# Designing a nanobody against an NtrC family response regulator

The surface covered by the nanobody combined a helix near the target's C-terminus, the end of an earlier helix and loops near both ends of the chain. It belonged to a DNA-binding NtrC family response regulator from Amaricoccus, possibly just one domain of that protein.

Target sequence: MKTSLTSLEDILLLEDDALISLDTEDMLLSLGAGRVHVAHSLDEAEGIIARQKLDAAVLDLVIGAARSEDLARRLVEQSMPVIFASGYGDVGAIAEGLEHVPTVRKPYSAQALEAALAAAFSGYKMN

Starting nanobody: DVQLVESGGGLVQPGGSLRLSCAASESIYSLKVMAWYRQGPGEQRELVAVIFSLGATNYADSVKGRFTISRDNAKNMVYLLMSNLRPEDTAVYYCNRLGKEPWGQGTQVTVSS

All structures and outcomes here were computed, and none was checked by experiment. Residues are numbered sequentially along each chain, without an antibody numbering scheme. Each design was made from the best one so far, called the reference, and compared with it.

## Design 1: Phe52

For the variant with valine in place of the binder's Phe52, binding was expected to be far weaker than the reference's. The CDR2 phenylalanine had rested against the target's Leu8, Glu114, Leu117, Ala118 and Phe121, a mostly hydrophobic patch. Valine was probably too short to span it, and no reliable complex emerged.

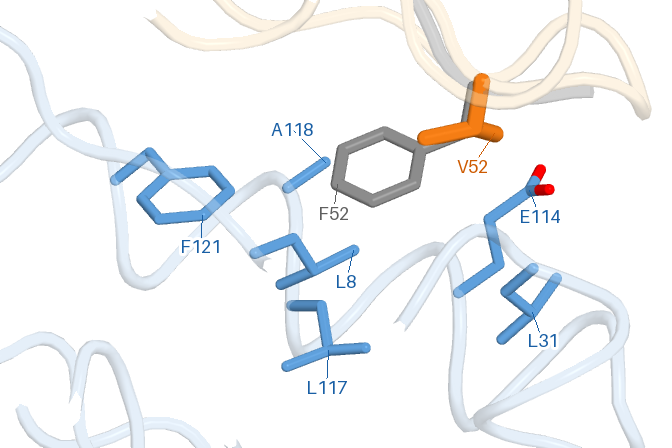
Valine in place of Phe52, overlaid on the earlier pose near target Leu8, Leu117 and Phe121, with the old side chain gray, the new one orange and target residues blue. Each close-up shows one of several predicted models, with close polar atoms joined by dashes; the description keeps to bonds found in a majority of the models.

## Design 2: Lys32 and Phe52

With glutamine in place of Lys32 and tyrosine in place of Phe52, predicted affinity fell sharply. Lys32, in CDR1, had hydrogen-bonded to the backbone of the target's Leu29 and touched its Leu31 and Gly32. Glutamine removed the charge, while tyrosine may have pushed a hydroxyl into the hydrophobic patch. The binding pose became uncertain, and either change could have been responsible.

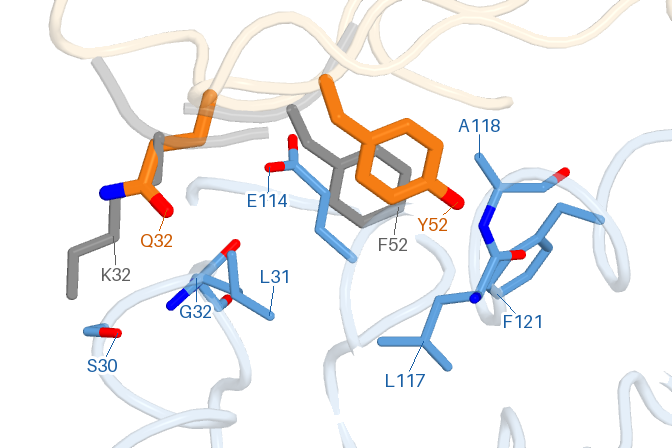
Glutamine at 32 and tyrosine at 52, with target Leu31, Gly32, Leu117 and Phe121.

## Design 3: Phe52 and Ser53

Carrying arginine in place of Phe52 and threonine in place of Ser53, the binder was predicted to bind much worse than the reference. Ser53 had hydrogen-bonded to the target's Glu114 through its backbone, which threonine could in principle also do. A charge on the hydrophobic patch seemed the likelier problem, but the pair was not separated and gave no dependable pose.

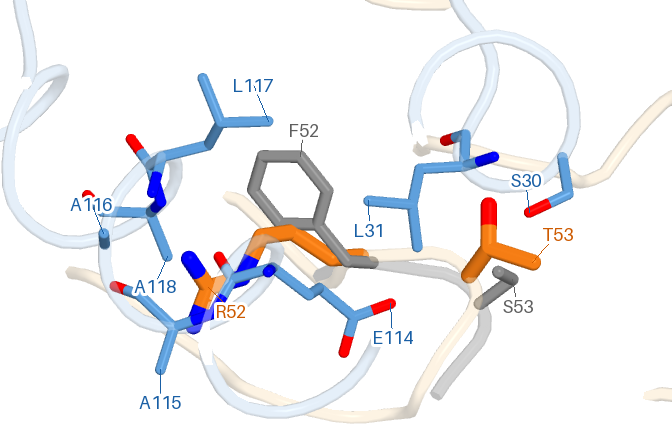
Arginine at 52 and threonine at 53, overlaid on the earlier pose beside target Leu31, Glu114 and Leu117.

## Design 4: Val33 and Leu54

Next came threonine in place of Val33 and phenylalanine in place of Leu54. Together they greatly hurt predicted binding. Val33 had only grazed the target, whereas Leu54 had fitted against its Ala110, Gln111 and Glu114. A rigid ring may have fitted poorly there, though without a trustworthy pose neither substitution could be singled out.

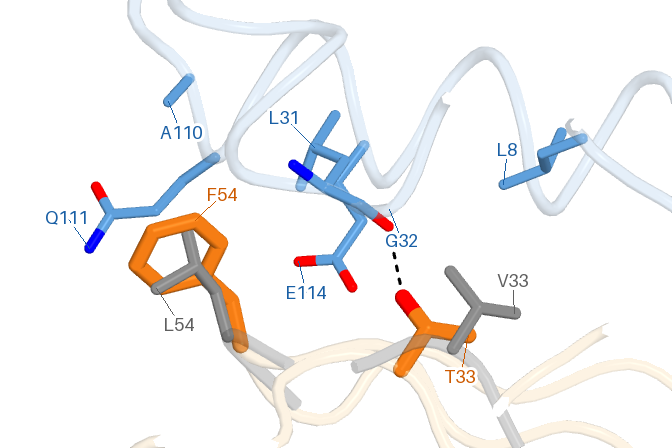
Threonine at 33 and phenylalanine at 54, with target Leu8, Leu31, Ala110, Gln111 and Glu114.

## Design 5: Ala56 and Gly99

With valine in place of Ala56 and phenylalanine in place of Gly99, expected binding was far weaker than the reference's. Ala56 had lain against the target's Glu114 and given it a backbone hydrogen bond; Gly99, in CDR3, had skimmed target residues 5 to 7. Branching at the first position or bulk at the second may have crowded the interface, which could no longer be modelled confidently.

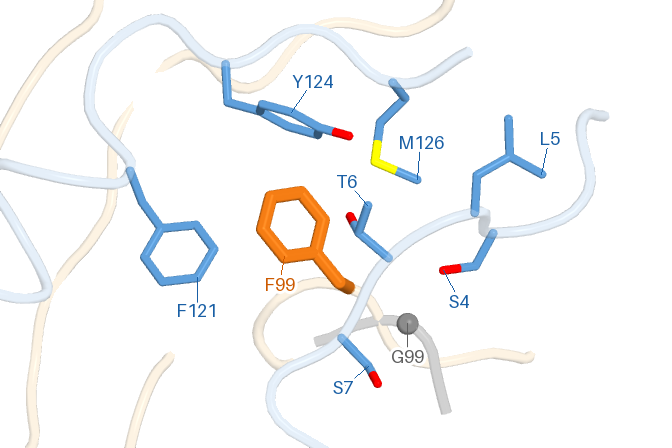
Phenylalanine in place of Gly99, near target Leu5, Thr6, Ser7 and Phe121.

## Design 6: Phe52 and Ala56

Where leucine stood in place of Phe52 and proline in place of Ala56, computed affinity dropped steeply. Leucine kept the hydrophobicity but lacked the broad ring, and proline had no backbone NH to offer the target's Glu114. Either loss might explain why no convincing pose was found.

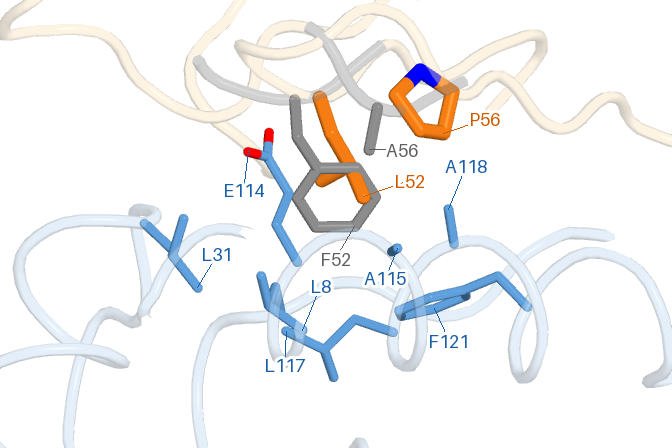
Leucine at 52 and proline at 56, with target Leu8, Glu114, Ala118 and Phe121.

## Design 7: Val33 and Leu98

Carrying serine in place of Val33 and alanine in place of Leu98, the binder was modelled as binding far worse than the reference. Leu98, in CDR3, had covered the target's Ser7, Leu8 and Phe121, and alanine probably left a gap. Val33 might also have supported the binder's own loops. The complex was too uncertain to distinguish these explanations.

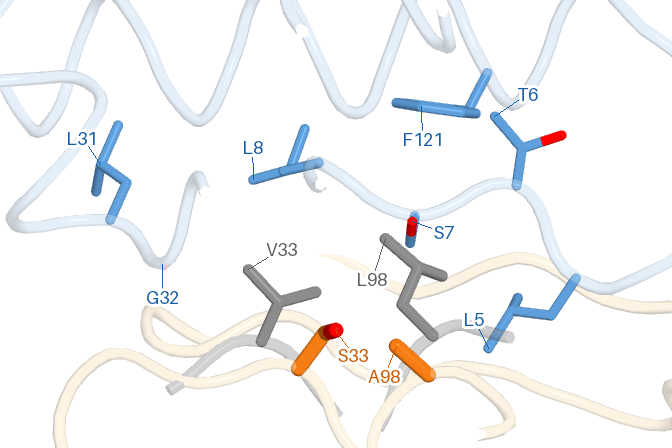
Serine at 33 and alanine at 98, with target Ser7, Leu8, Leu31 and Phe121.

## Design 8: Gly55

Consider asparagine in place of Gly55. It left predicted binding about unchanged. The backbone hydrogen bond to the target's Glu114 survived, perhaps because asparagine can adopt many of glycine's turn conformations. The binder's Ser53 gained a hydrogen bond to Glu114 and its Leu98 reached the target's Thr6, without evident benefit. Glycine stayed in the reference.

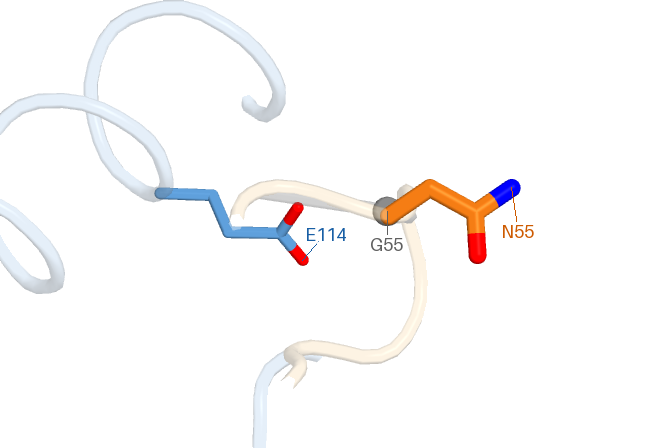
Asparagine in place of Gly55, beside target Glu114.

## Design 9: Asn58

For valine in place of Asn58, binding was expected to be stronger than the reference's. The CDR2 asparagine had hydrogen-bonded to the target's Ser122 and to the backbone of its Ala118; valine simply rested on Ala118. Elsewhere, binder Ser53 gained contact with target Leu31, while binder Tyr37, Phe52 and Leu98 each lost a contact.

The contacts alone did not explain the gain. Possibly a nonpolar group cost less to bury beside Ala118. This design became the reference.

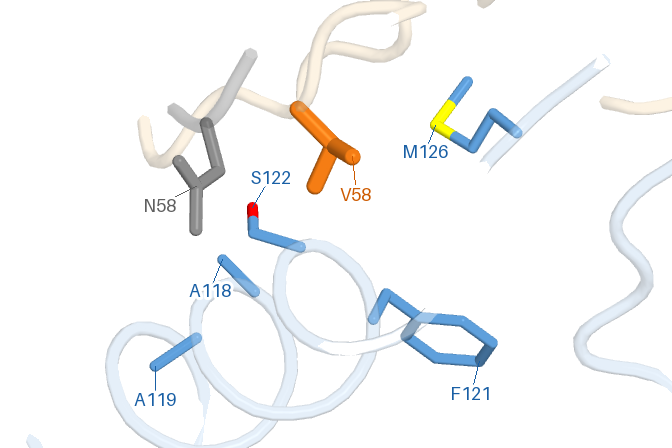
Valine in place of Asn58, near target Ala118, Ser122 and Met126.

## Design 10: Phe52 and Tyr59

With asparagine in place of Phe52 and valine in place of Tyr59, predicted affinity plunged and no reliable pose remained. In the reference, Phe52 had lain on the target's Glu114 and Ala118, while Tyr59 only brushed its Met126. Replacing the ring at 52 with a small polar group was the more plausible cause, though it was not isolated.

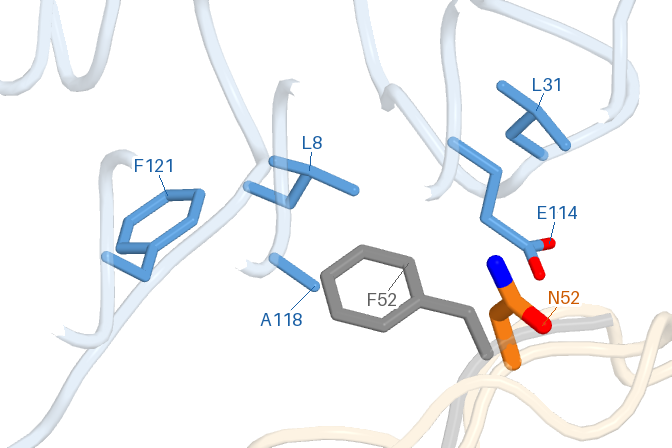
Asparagine in place of Phe52, overlaid on the earlier pose near target Leu8, Glu114, Ala118 and Phe121.

## Design 11: Ser53

Carrying valine in place of Ser53, the binder was predicted to bind better than the reference. Serine's hydrogen bond to the backbone of the target's Ser30 disappeared, but the contact with target Leu31 and the backbone bond to Glu114 remained. The binder's Lys32 also came to touch Ser30. Valine's methyl groups probably suited the neighbouring leucine better than a hydroxyl had, and this design became the reference.

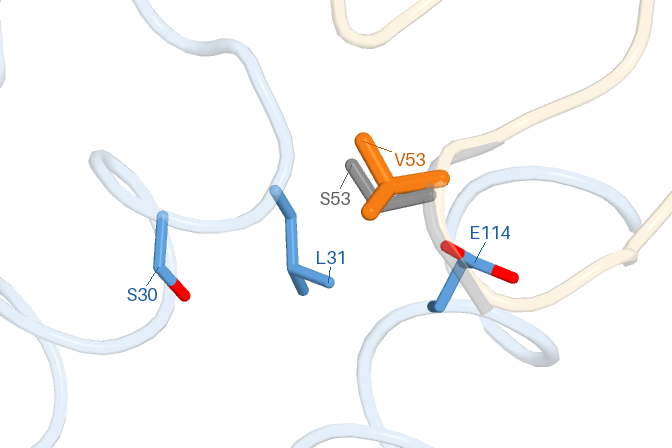
Valine in place of Ser53, with target Ser30, Leu31 and Glu114.

## Design 12: Leu31 and Ala56

Now take glycine in place of the binder's Leu31 and asparagine in place of its Ala56. The pair helped predicted binding. Asn56 kept the backbone bond to the target's Glu114, added another hydrogen bond to it and extended over Ala115 and Ala118. In CDR1, the leucine had made no steady contact, and glycine only grazed the target.

Binder Phe52 regained target Leu117 and Phe121, and binder Gly99 formed a backbone hydrogen bond with target Thr6, while Lys32 lost contacts around target residues 29 to 32. Asparagine's amide offered an attractive explanation, but a more flexible CDR1 could also have contributed. Both substitutions entered the reference.

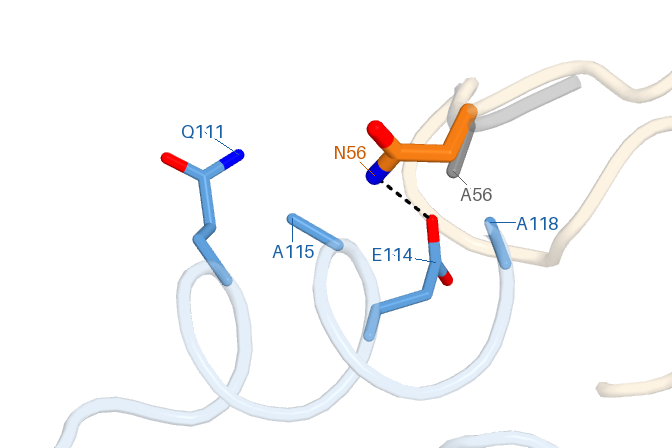
Asparagine in place of Ala56, with target Glu114, Ala115 and Ala118.

## Design 13: Leu54

For isoleucine in place of Leu54, expected binding was far weaker than the reference's. Isoleucine touched the same target residues, Leu31, Ala110, Gln111 and Glu114, and kept the backbone bond, so local contacts did not explain the drop. Branching nearer the backbone may have shifted the binder: its Val58 left target Met126, and its Gly99 lost the bond to target Thr6.

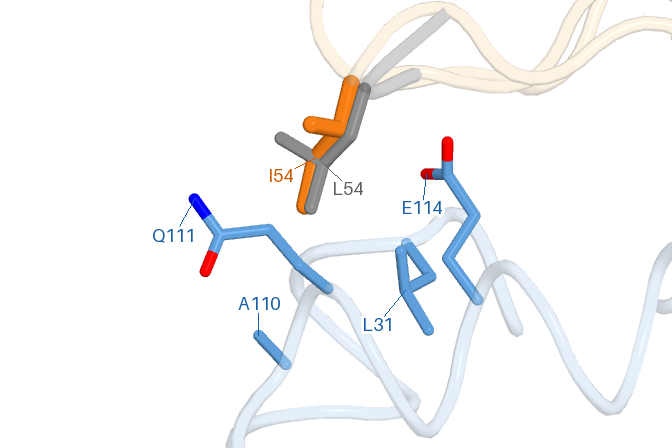
Isoleucine in place of Leu54, with target Leu31, Ala110, Gln111 and Glu114.

## Design 14: Leu54

Where histidine stood in place of Leu54, computed affinity fell heavily. The polar ring retained the target's Gln111 and Glu114 but lost its Leu31 and Ala110. Binder Phe52 and Val53 also lost packing, and Asn56 lost its backbone bond to Glu114, although framework Leu47 reached target Leu5. With the isoleucine result, this suggested that leucine's particular shape helped seat CDR2.

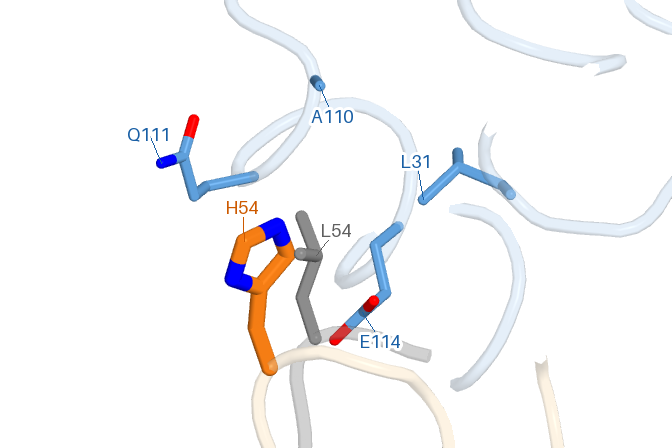
Histidine in place of Leu54, with target Leu31, Ala110, Gln111 and Glu114.

## Design 15: Tyr59

Carrying phenylalanine in place of Tyr59, the binder was predicted to bind much like the reference. Both rings made only glancing contact with the target's Met126, so the hydroxyl apparently contributed little. Tyrosine was retained.

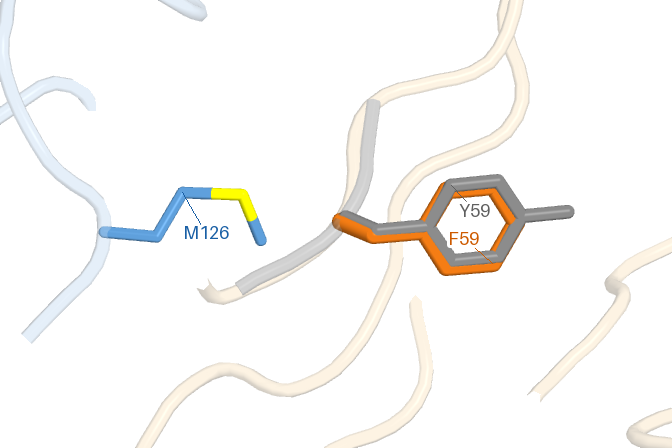
Phenylalanine in place of Tyr59, near target Met126.

## Design 16: Lys100

Consider alanine in place of Lys100. It made little difference to predicted binding, although the CDR3 lysine's salt bridge with the target's Glu9 vanished and alanine made no lasting contact. Exposed salt bridges often add little because water competes for both charges, which may have applied here. Lysine was retained.

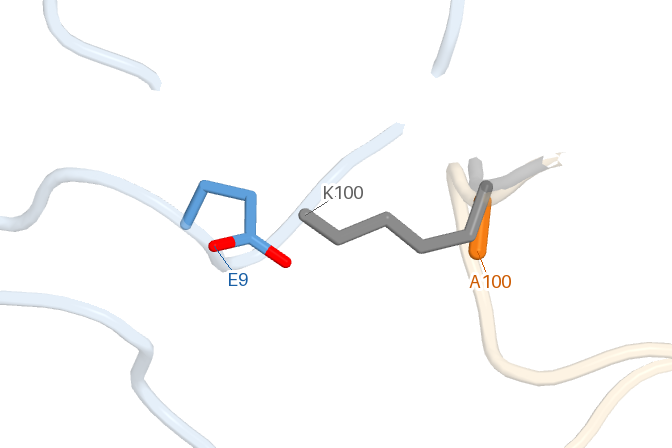
Alanine in place of Lys100, near target Glu9.

## What the predictions favored

The best binder was design 12, carrying Gly31, Val53, Asn56 and Val58. Its interface was modelled confidently, and its predicted binding was far stronger than the starting nanobody's.

Final nanobody: DVQLVESGGGLVQPGGSLRLSCAASESIYSGKVMAWYRQGPGEQRELVAVIFVLGNTVYADSVKGRFTISRDNAKNMVYLLMSNLRPEDTAVYYCNRLGKEPWGQGTQVTVSS

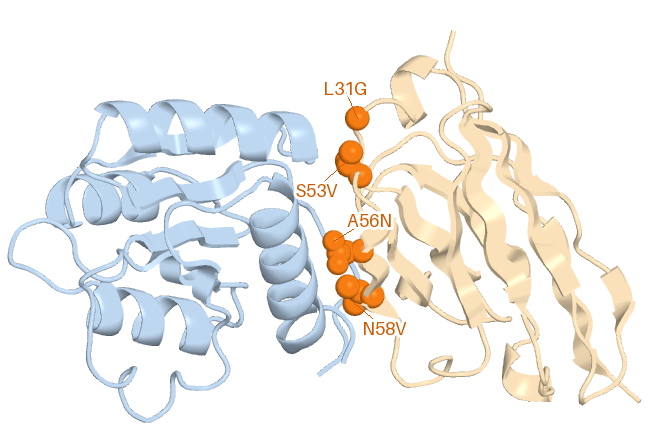
The whole final complex, with the target pale blue, the binder pale orange and side chains that differ from the start as orange spheres.

CDR2 carried most of the interface. The predictions favored phenylalanine at binder position 52, over the target's Leu8, Leu117, Ala118 and Phe121, and leucine at 54, against its Leu31 and Ala110. The backbone of binder residues 53 to 56 gathered around target Glu114.

Around that core, they favored small hydrophobic side chains at binder positions 53 and 58, facing target Leu31 and Ala118 respectively, and asparagine at 56, tested only together with glycine at 31. In CDR3, Leu98 and Gly99 followed the target's N-terminal loop and seemed worth keeping, though both were changed only in pairs. Binder positions 55, 59 and 100 tolerated asparagine, phenylalanine and alanine respectively.

The predictions argued most clearly against shrinking Phe52 or exchanging Leu54, even for its isomer. Evidence from paired substitutions also discouraged polar or charged groups at 52, valine or proline at 56, a small residue at 98 and bulk at 99.